The binder, a nanobody, covered a patch of strands and adjoining loops on a cupin domain-containing protein from Acidobacteriota. Aromatic and aliphatic side chains lay there among acidic and basic ones.

Target: MKFTLEEFLAKLPSPADEKWKGGVWDVEALRKKNVSLVFFAPRGTDYQTFHDEDEFYFIIRGWGELTIDDKTFSCETGDAFFVPAKVSHHFENFTDDFATWAIFF

Starting binder: QVQLQESGGGLVQAGGSLRLSCAASERTSNIGAMGWFRQGPGKEREFAAAISWFGTITYYADSVKGRFTISRDNDKNTVYLQMNSLKPDDTAVYYCAAIRSIFASDPVDENYYDYWGQGTQVTVSS

Predicted complex (target, then binder):
């Protein structure tokens, strides 16, 4: 089973609505038991706060910044990040082509 | 776009049980957390129970904890609410709801929920 950048960019965004005027820029590619692979290509503002799962992010296109708790890291294509469960985080200052794979577990 | 269809409401005697179901439409592949909210007579709508998009983490209001159990069948995009030891104070319209975003999600906060069912009446007689 293969998941490509082009395939998943073409699926996004999910349609806009009153709350999500730019649409929703995440989509789950695979769910197996306690693991999920999610394509996340934020546009505009990343409104994340925290979630109850542990998470890896793999930066696959573009560049930006990831704030985890009160510390901000630069993000470049090829970088990986671990975000522990319940820790607040969000991307910001990212390029218009920014894209990641996220693994939740 | 996602349509939620509740079922299983009705009239039950105090101490009884009901099981609510909520099916999400097949047209969406991306449904995050799902939950149940309820509105009793003359009250504001309040959180009752929610389950994460994986189905592994559950959330309950204090008023229902230990009596209600939420579960999720991801193959069917269906969430269930098993309500046991029902009390007259549980009388309400029960609304199924779903969050669109996996990342911008707080399962206990109704402001994060994008899709809402029409509601199903649960009436608990004394």
């Amino acid at each position: 089973m293969k998941f490509t950048l082009e395939e998943f960019l073409a699926k996004l965004p999910s349609p806009a609505d009153e709350k999500w005027k730019g649409g929703v820029w995440d989509v789950e590619a695979l769910r197996k038991k306690n693991v999920s692979l999610v394509f996340f290509a934020p546009r505009g503002t990343d409104y994340q706060t925290f979630h109850d799962e542990d998470e890896f992010y793999f930066i696959i296109r573009g560049w930006g910044e990831l704030t985890i708790d009160d510390k901000t890291f630069s993000c470049e294509t090829g970088d990986a990040f671990f975000v522990p469960a319940k820790v607040s985080h969000h991307f910001e200052n990212f390029t218009d082509d920014f894209a990641t794979w996220a693994i939740f577990f | 776009q996602v349509q939620l269809q509740e079922s299983g409401g009705g009239l039950v005697q105090a101490g009884g049980s009901l099981r609510l179901s909520c099916a999400a439409s097949e047209r969406t592949s991306n449904i995050g957390a799902m939950g149940w909210f309820r509105q009793g007579p003359g009250k504001e709508r309040e959180f009752a129970a929610a389950i994460s998009w994986f189905g592994t983490i559950t959330y309950y209001a204090d008023s229902v904890k230990g009596r209600f159990t939420i579960s999720r069948d991801n193959d069917k995009n269906t969430v269930y609410l098993q309500m046991n030891s029902l009390k007259p104070d549980d009388t309400a319209v029960y609304y199924c709801a779903a969050i669109r975003s996996i990342f911008a999600s707080d399962p206990v906060d109704e402001n994060y929920y994008d899709y809402w069912g029409q509601g199903t009446q649960v009436t608990v007689s004394s």

Numbering runs sequentially along each chain and follows no antibody scheme. All structures and outcomes here are computed predictions, and none was checked by experiment.

## Design 1: position 101

S101->Y was a probable wash for binding. In CDR3, serine had rested on target W20 and hydrogen-bonded to D26. Tyrosine kept W20, reached V24 and Q48, and bonded to D46 instead, apparently an even trade. The starting binder remained the working design.

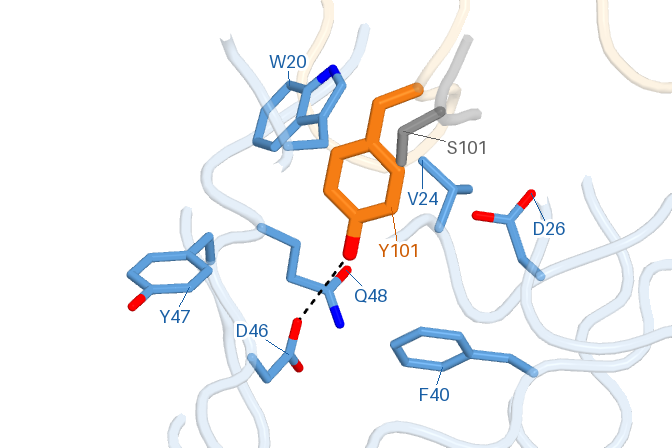
S101->Y near target W20, D26 and D46, with the old side chain gray, the new one orange and target residues blue. These views use one predicted model apiece and draw its polar contacts as dashes; the text goes by what most predictions agree on, which may be fewer bonds.

## Design 2: positions 59, 100 and 102

Y59->S + R100->L + I102->E was expected to lower affinity sharply. Binder Y59 (CDR2) had bonded to target D52, while in CDR3, R100 had paired with target D17 and I102 had touched target V38 and F104. The variant could not be placed reliably. Losing a salt bridge or putting a charge against nonpolar residues could each be costly, but the changes were not separated.

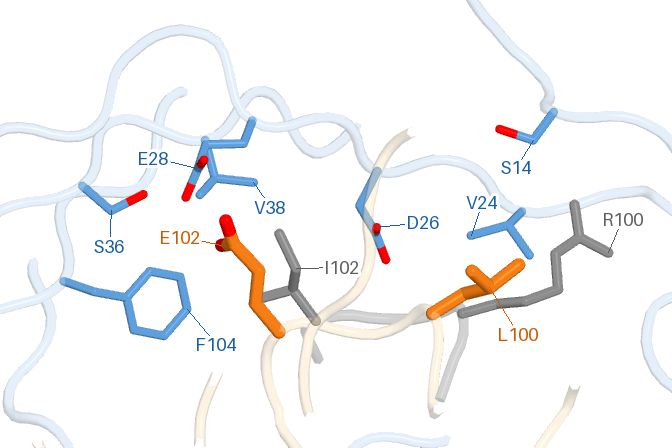
I102->E and R100->L laid onto the earlier design's pose, near target V24, V38 and F104.

## Design 3: position 103

The sequence containing F103->G was predicted to bind far more loosely. This CDR3 ring had nestled among target D26, V38, F40, Q48, Y57, A102 and F104. Glycine gave no dependable pose, probably because it left that largely hydrophobic pocket empty and loosened the loop.

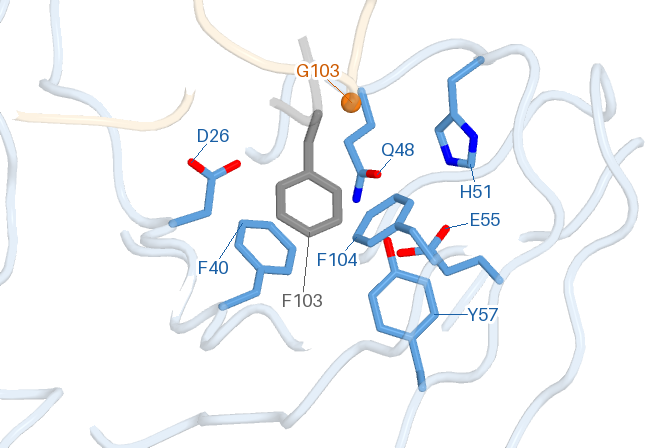
F103->G beside target F40, Y57 and F104.

## Design 4: positions 54, 101 and 114

Following F54->M + S101->D + D114->E, predicted binding was greatly reduced. Binder F54 (CDR2) had lain against target N34, V35, S36 and F104, and D114 (CDR3) had engaged target K19 and W20. The new arrangement was uncertain. Aspartate at 101 may have repelled target D26, serine's former partner, though no single change could be blamed.

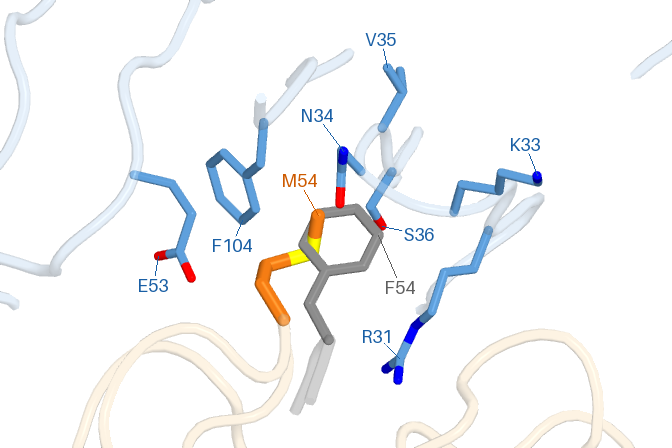
F54->M beside target N34, V35, S36 and F104.

## Design 5: position 102

The binder with I102->R was predicted to underperform the working design, and it had no reliable pose. Although target D26 and E28 were nearby, isoleucine's contacts had been with V38 and F104, a nonpolar spot that presumably suited a long, charged side chain poorly.

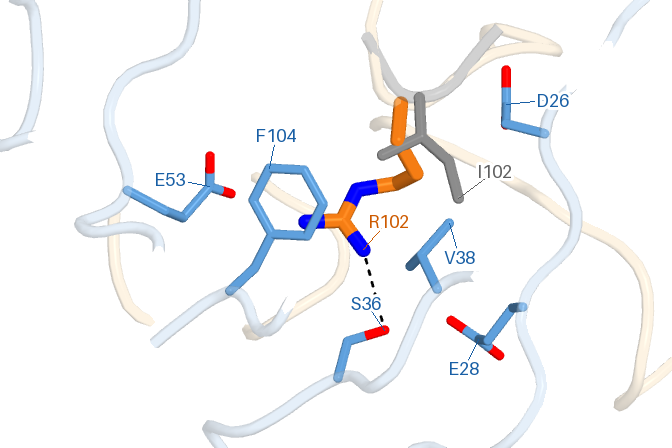
I102->R near target D26, E28, V38 and F104.

## Design 6: position 114

D114->Y was a probable impairment to binding. Aspartate had formed a salt bridge with target K19 and a hydrogen bond to W20. Tyrosine's contacts could not be established, but a bulky, neutral ring would be unlikely to replace both.

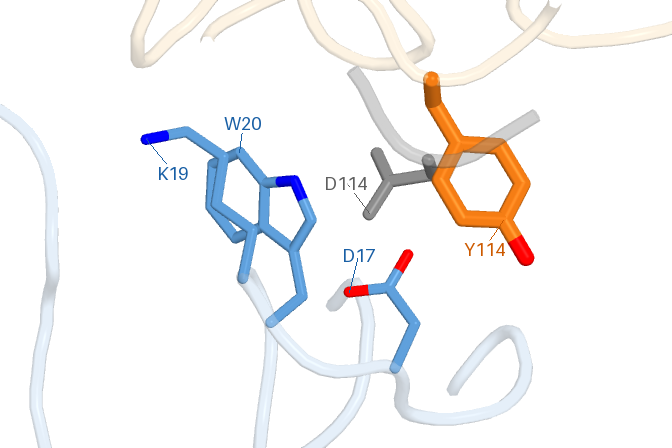
D114->Y near target D17, K19 and W20.

## Design 7: positions 54, 104 and 114

F54->H + A104->Y + D114->Y was expected to lower affinity. Histidine made position 54 more polar, and tyrosine added bulk where binder A104 (CDR3) had touched target W20 and Y47. No trustworthy pose emerged. D114->Y had been unfavorable alone, so little could be inferred about the other changes.

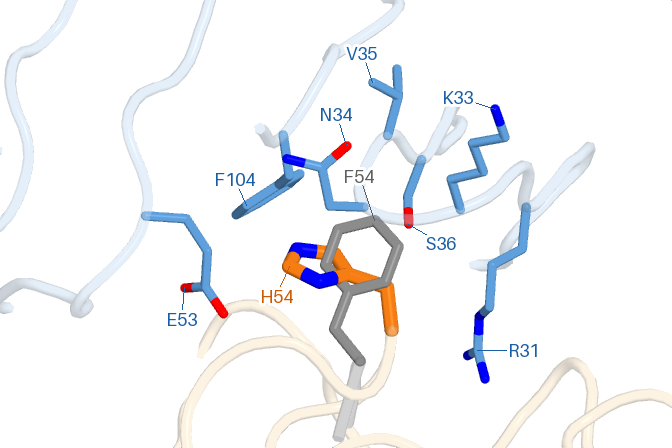
F54->H near target N34, V35 and F104.

## Design 8: positions 53, 59 and 112

The sequence containing W53->L + Y59->Q + Y112->T was predicted to bind about as tightly as the working design. In CDR2, leucine kept tryptophan's packing on target R31 and F104 but lost its other contacts, including a hydrogen bond to E28. Glutamine let go of target D52. Threonine in CDR3 still bonded to target K19 through its backbone. The changes were not kept.

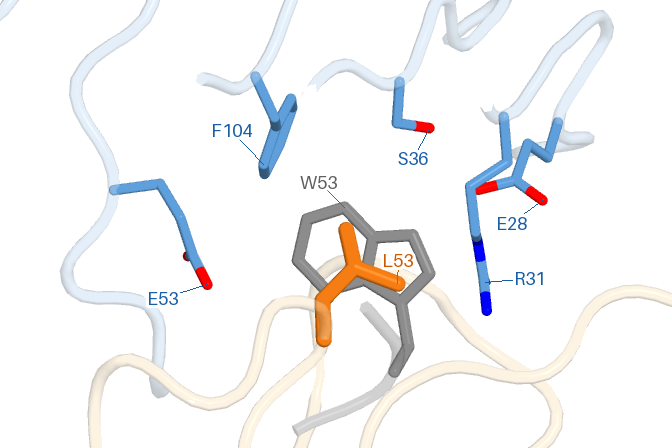
W53->L near target E28, R31 and F104.

## Design 9: position 53

Following W53->L alone, predicted binding was enhanced. Leucine gave up the hydrogen bonds to target E28 and R31 and the packing on S36 and F104, but still lay against R31 and E53 and gained a backbone bond to E53. The smaller side chain may have let CDR2 settle better. By inference, Y59->Q + Y112->T had cancelled this benefit in design 8. This became the working design.

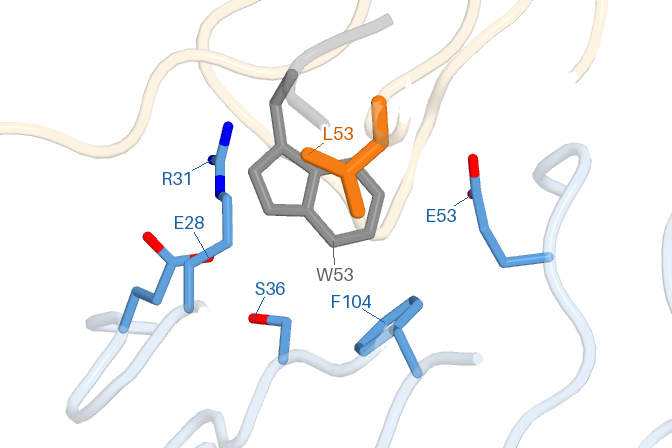
W53->L beside target R31 and E53.

## Design 10: position 54

The binder with F54->L was predicted to outbind the working design and replaced it. Leucine kept phenylalanine's contacts with target N34, V35, S36, F104 and F105, dropping E53, so an aromatic ring seemed unnecessary. Binder L53 also left target E53, which bonded to binder S52 instead. Binder I102 gained a backbone bond to target D26 and contact with E28, suggesting that the benefit came partly from resettling the loops.

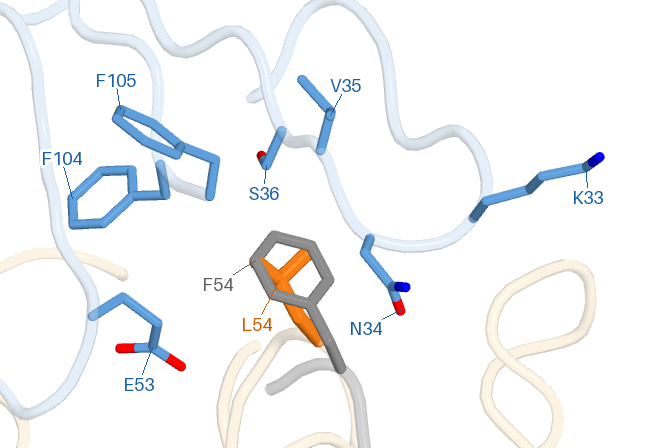
F54->L among target N34, V35, F104 and F105.

## Design 11: position 105

S105->N was a probable wash and was not kept. Both residues at this CDR3 position bonded to target T49 through the backbone, which may explain the tolerance. A new backbone bond from binder F103 to target H51 brought no evident benefit.

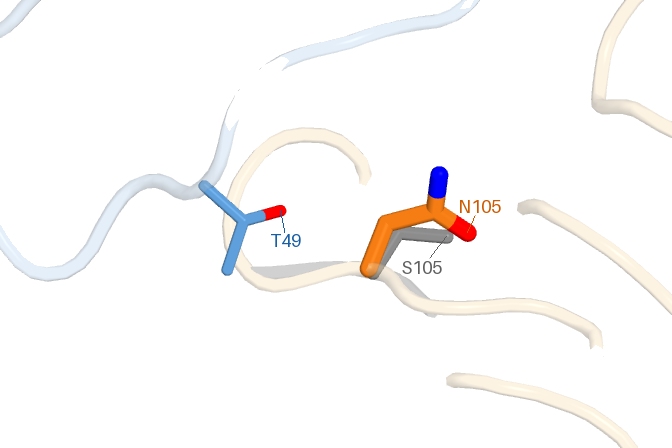
S105->N beside target T49.

## Design 12: positions 52, 56 and 100

S52->N + T56->N + R100->Y was expected to lower affinity severely. In CDR2, N52 preserved the bond to target E53, while N56 only grazed target N34, where threonine had packed. Tyrosine at 100 kept target V24 but lost arginine's bonds to S14 and P15 and its salt bridge with D17. Binder F103 and S105 also lost their bonds to target T49. The arginine's loss was a plausible cause, though not isolated here.

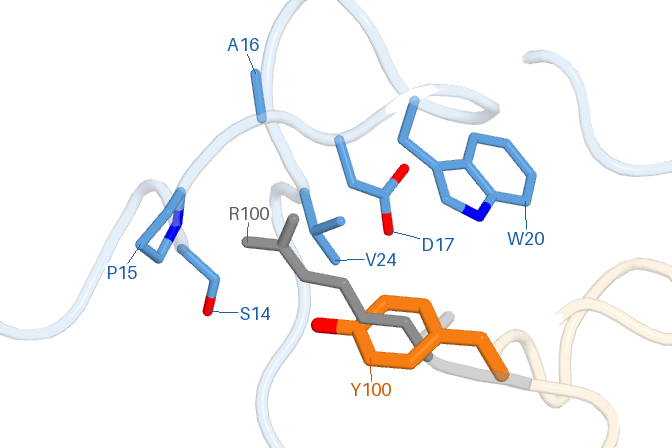
R100->Y near target S14, P15, D17 and V24.

## Design 13: position 100

The sequence containing R100->I was predicted to bind much more loosely, with no settled pose. Like the leucine and tyrosine tried earlier, isoleucine lacked the charged, hydrogen-bonding tip that had engaged target S14, P15 and D17. This lone change suggested that hydrophobic bulk near target V24 was not enough.

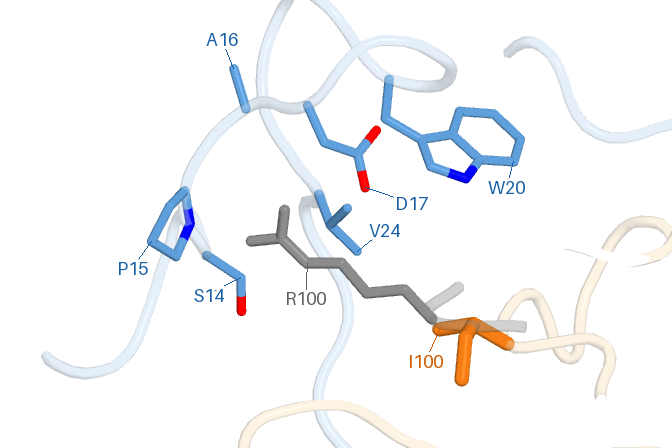
R100->I near target S14, P15, D17 and V24.

## Design 14: position 32

Following G32->A, predicted binding was heavily reduced, and the binder's placement became uncertain. This CDR1 glycine had only brushed target R31, so contacts did not explain the result. The loop may have needed glycine's backbone freedom or had no room for a methyl group.

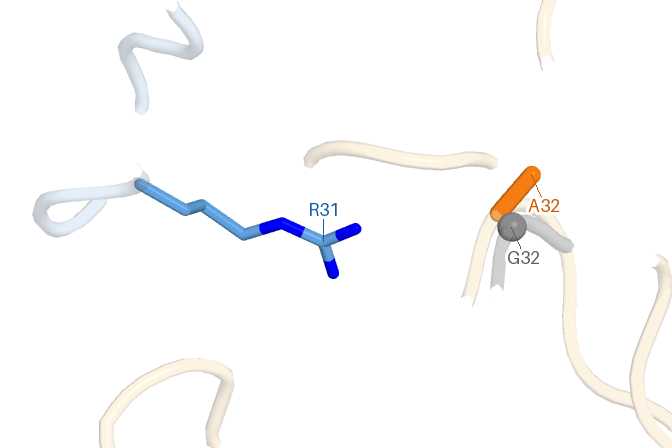
G32->A near target R31.

## Design 15: positions 57, 102 and 104

The binder with I57->T + I102->L + A104->V was predicted to outbind the working design and took its place. Threonine in CDR2 kept isoleucine's packing on target D52 and added a hydrogen bond, a natural match for a carboxylate. Binder L102 retained target D26, E28 and V38 but left F104, and binder V104 retained target W20 but left Y47. Binder L54 also gained a backbone bond to target E53. The credit could not be assigned to any one change.

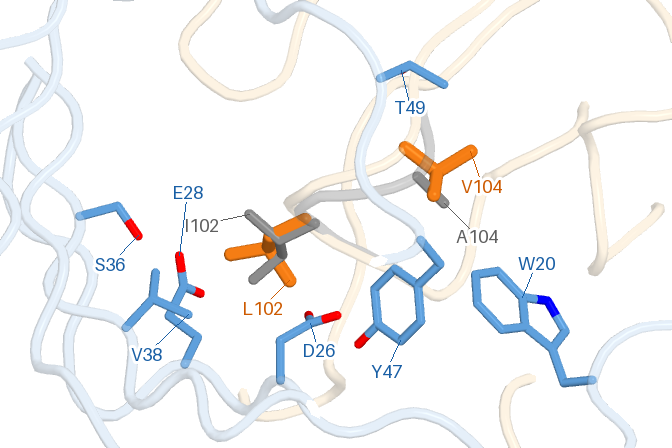
I102->L and A104->V near target W20, D26, E28 and V38.

## Design 16: position 105

S105->N, on the updated working design, was a probable impairment. Unlike in design 11, asparagine lost the backbone bond to target T49 and bonded to the backbone of F50 instead. The neighboring changes may have altered how this loop accommodated it. Serine stayed.

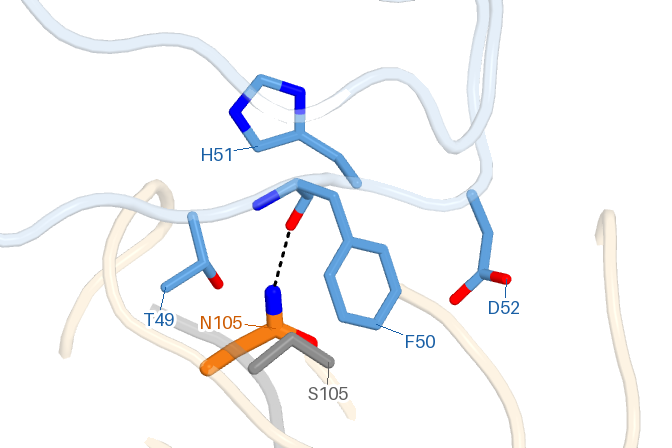
S105->N near target T49 and F50.

## Design 17: position 111

N111->R was expected to leave affinity about the same and was not kept. This CDR3 position bonded to target K19 through its backbone before and after, so the side chain probably mattered little. Binder R100 lost contact with target W20 at no apparent cost.

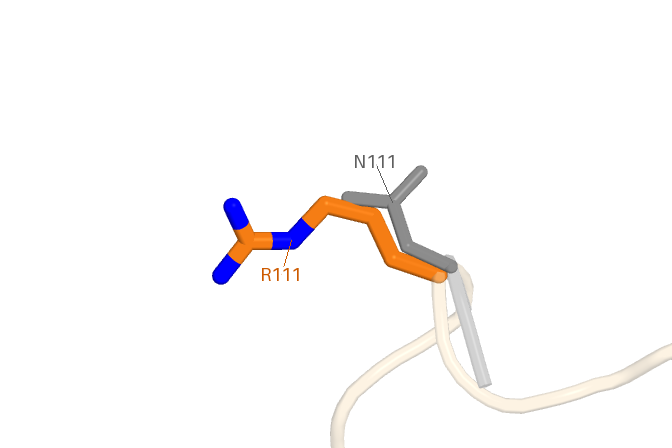
N111->R, with no target residue close enough to be drawn.

## The resulting binder

Design 15 was the best overall, carrying W53->L + F54->L + I57->T + I102->L + A104->V. It had a confidently modelled interface and was predicted to bind far better than the starting binder.

Final sequence: QVQLQESGGGLVQAGGSLRLSCAASERTSNIGAMGWFRQGPGKEREFAAAISLLGTTTYYADSVKGRFTISRDNDKNTVYLQMNSLKPDDTAVYYCAAIRSLFVSDPVDENYYDYWGQGTQVTVSS

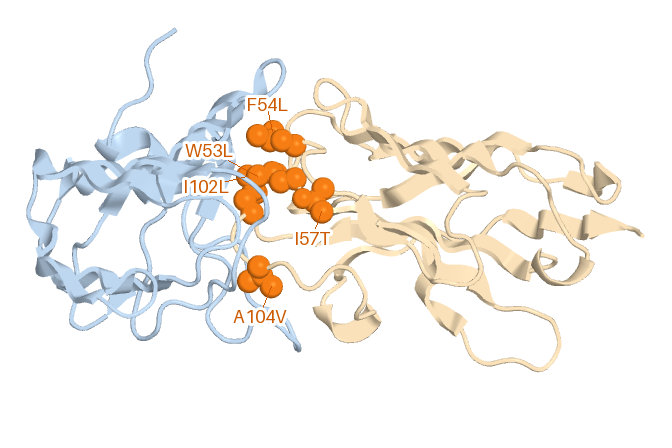
The whole final complex, with the target pale blue, the binder pale orange and side chains that differ from the start as orange spheres.

## What the target wanted

In CDR3, the predictions favored a large hydrophobic residue, F103, in the pocket lined by target V38, F40, Y57 and F104, and arginine at 100 facing target S14, P15 and D17. They also favored an aliphatic side chain at binder 102, against target V38, and aspartate over tyrosine at binder 114, whose bond to target W20 persisted in the final model although the K19 salt bridge did not.

In CDR2, they favored leucine over the original aromatics at 53 and 54, beside target R31, V35 and F104. Hydroxyl groups at binder 52, 56, 57 and 59 met the acidic target pair D52 and E53, though their separate contributions were untested.

The changes to avoid, by these predictions, were stripping the side chain from binder 103, replacing R100 with a hydrophobic residue, putting a charge at 102 and enlarging G32. Binder 101 and 111 tolerated larger side chains without gain, while tolerance at 105 depended on the rest of the design.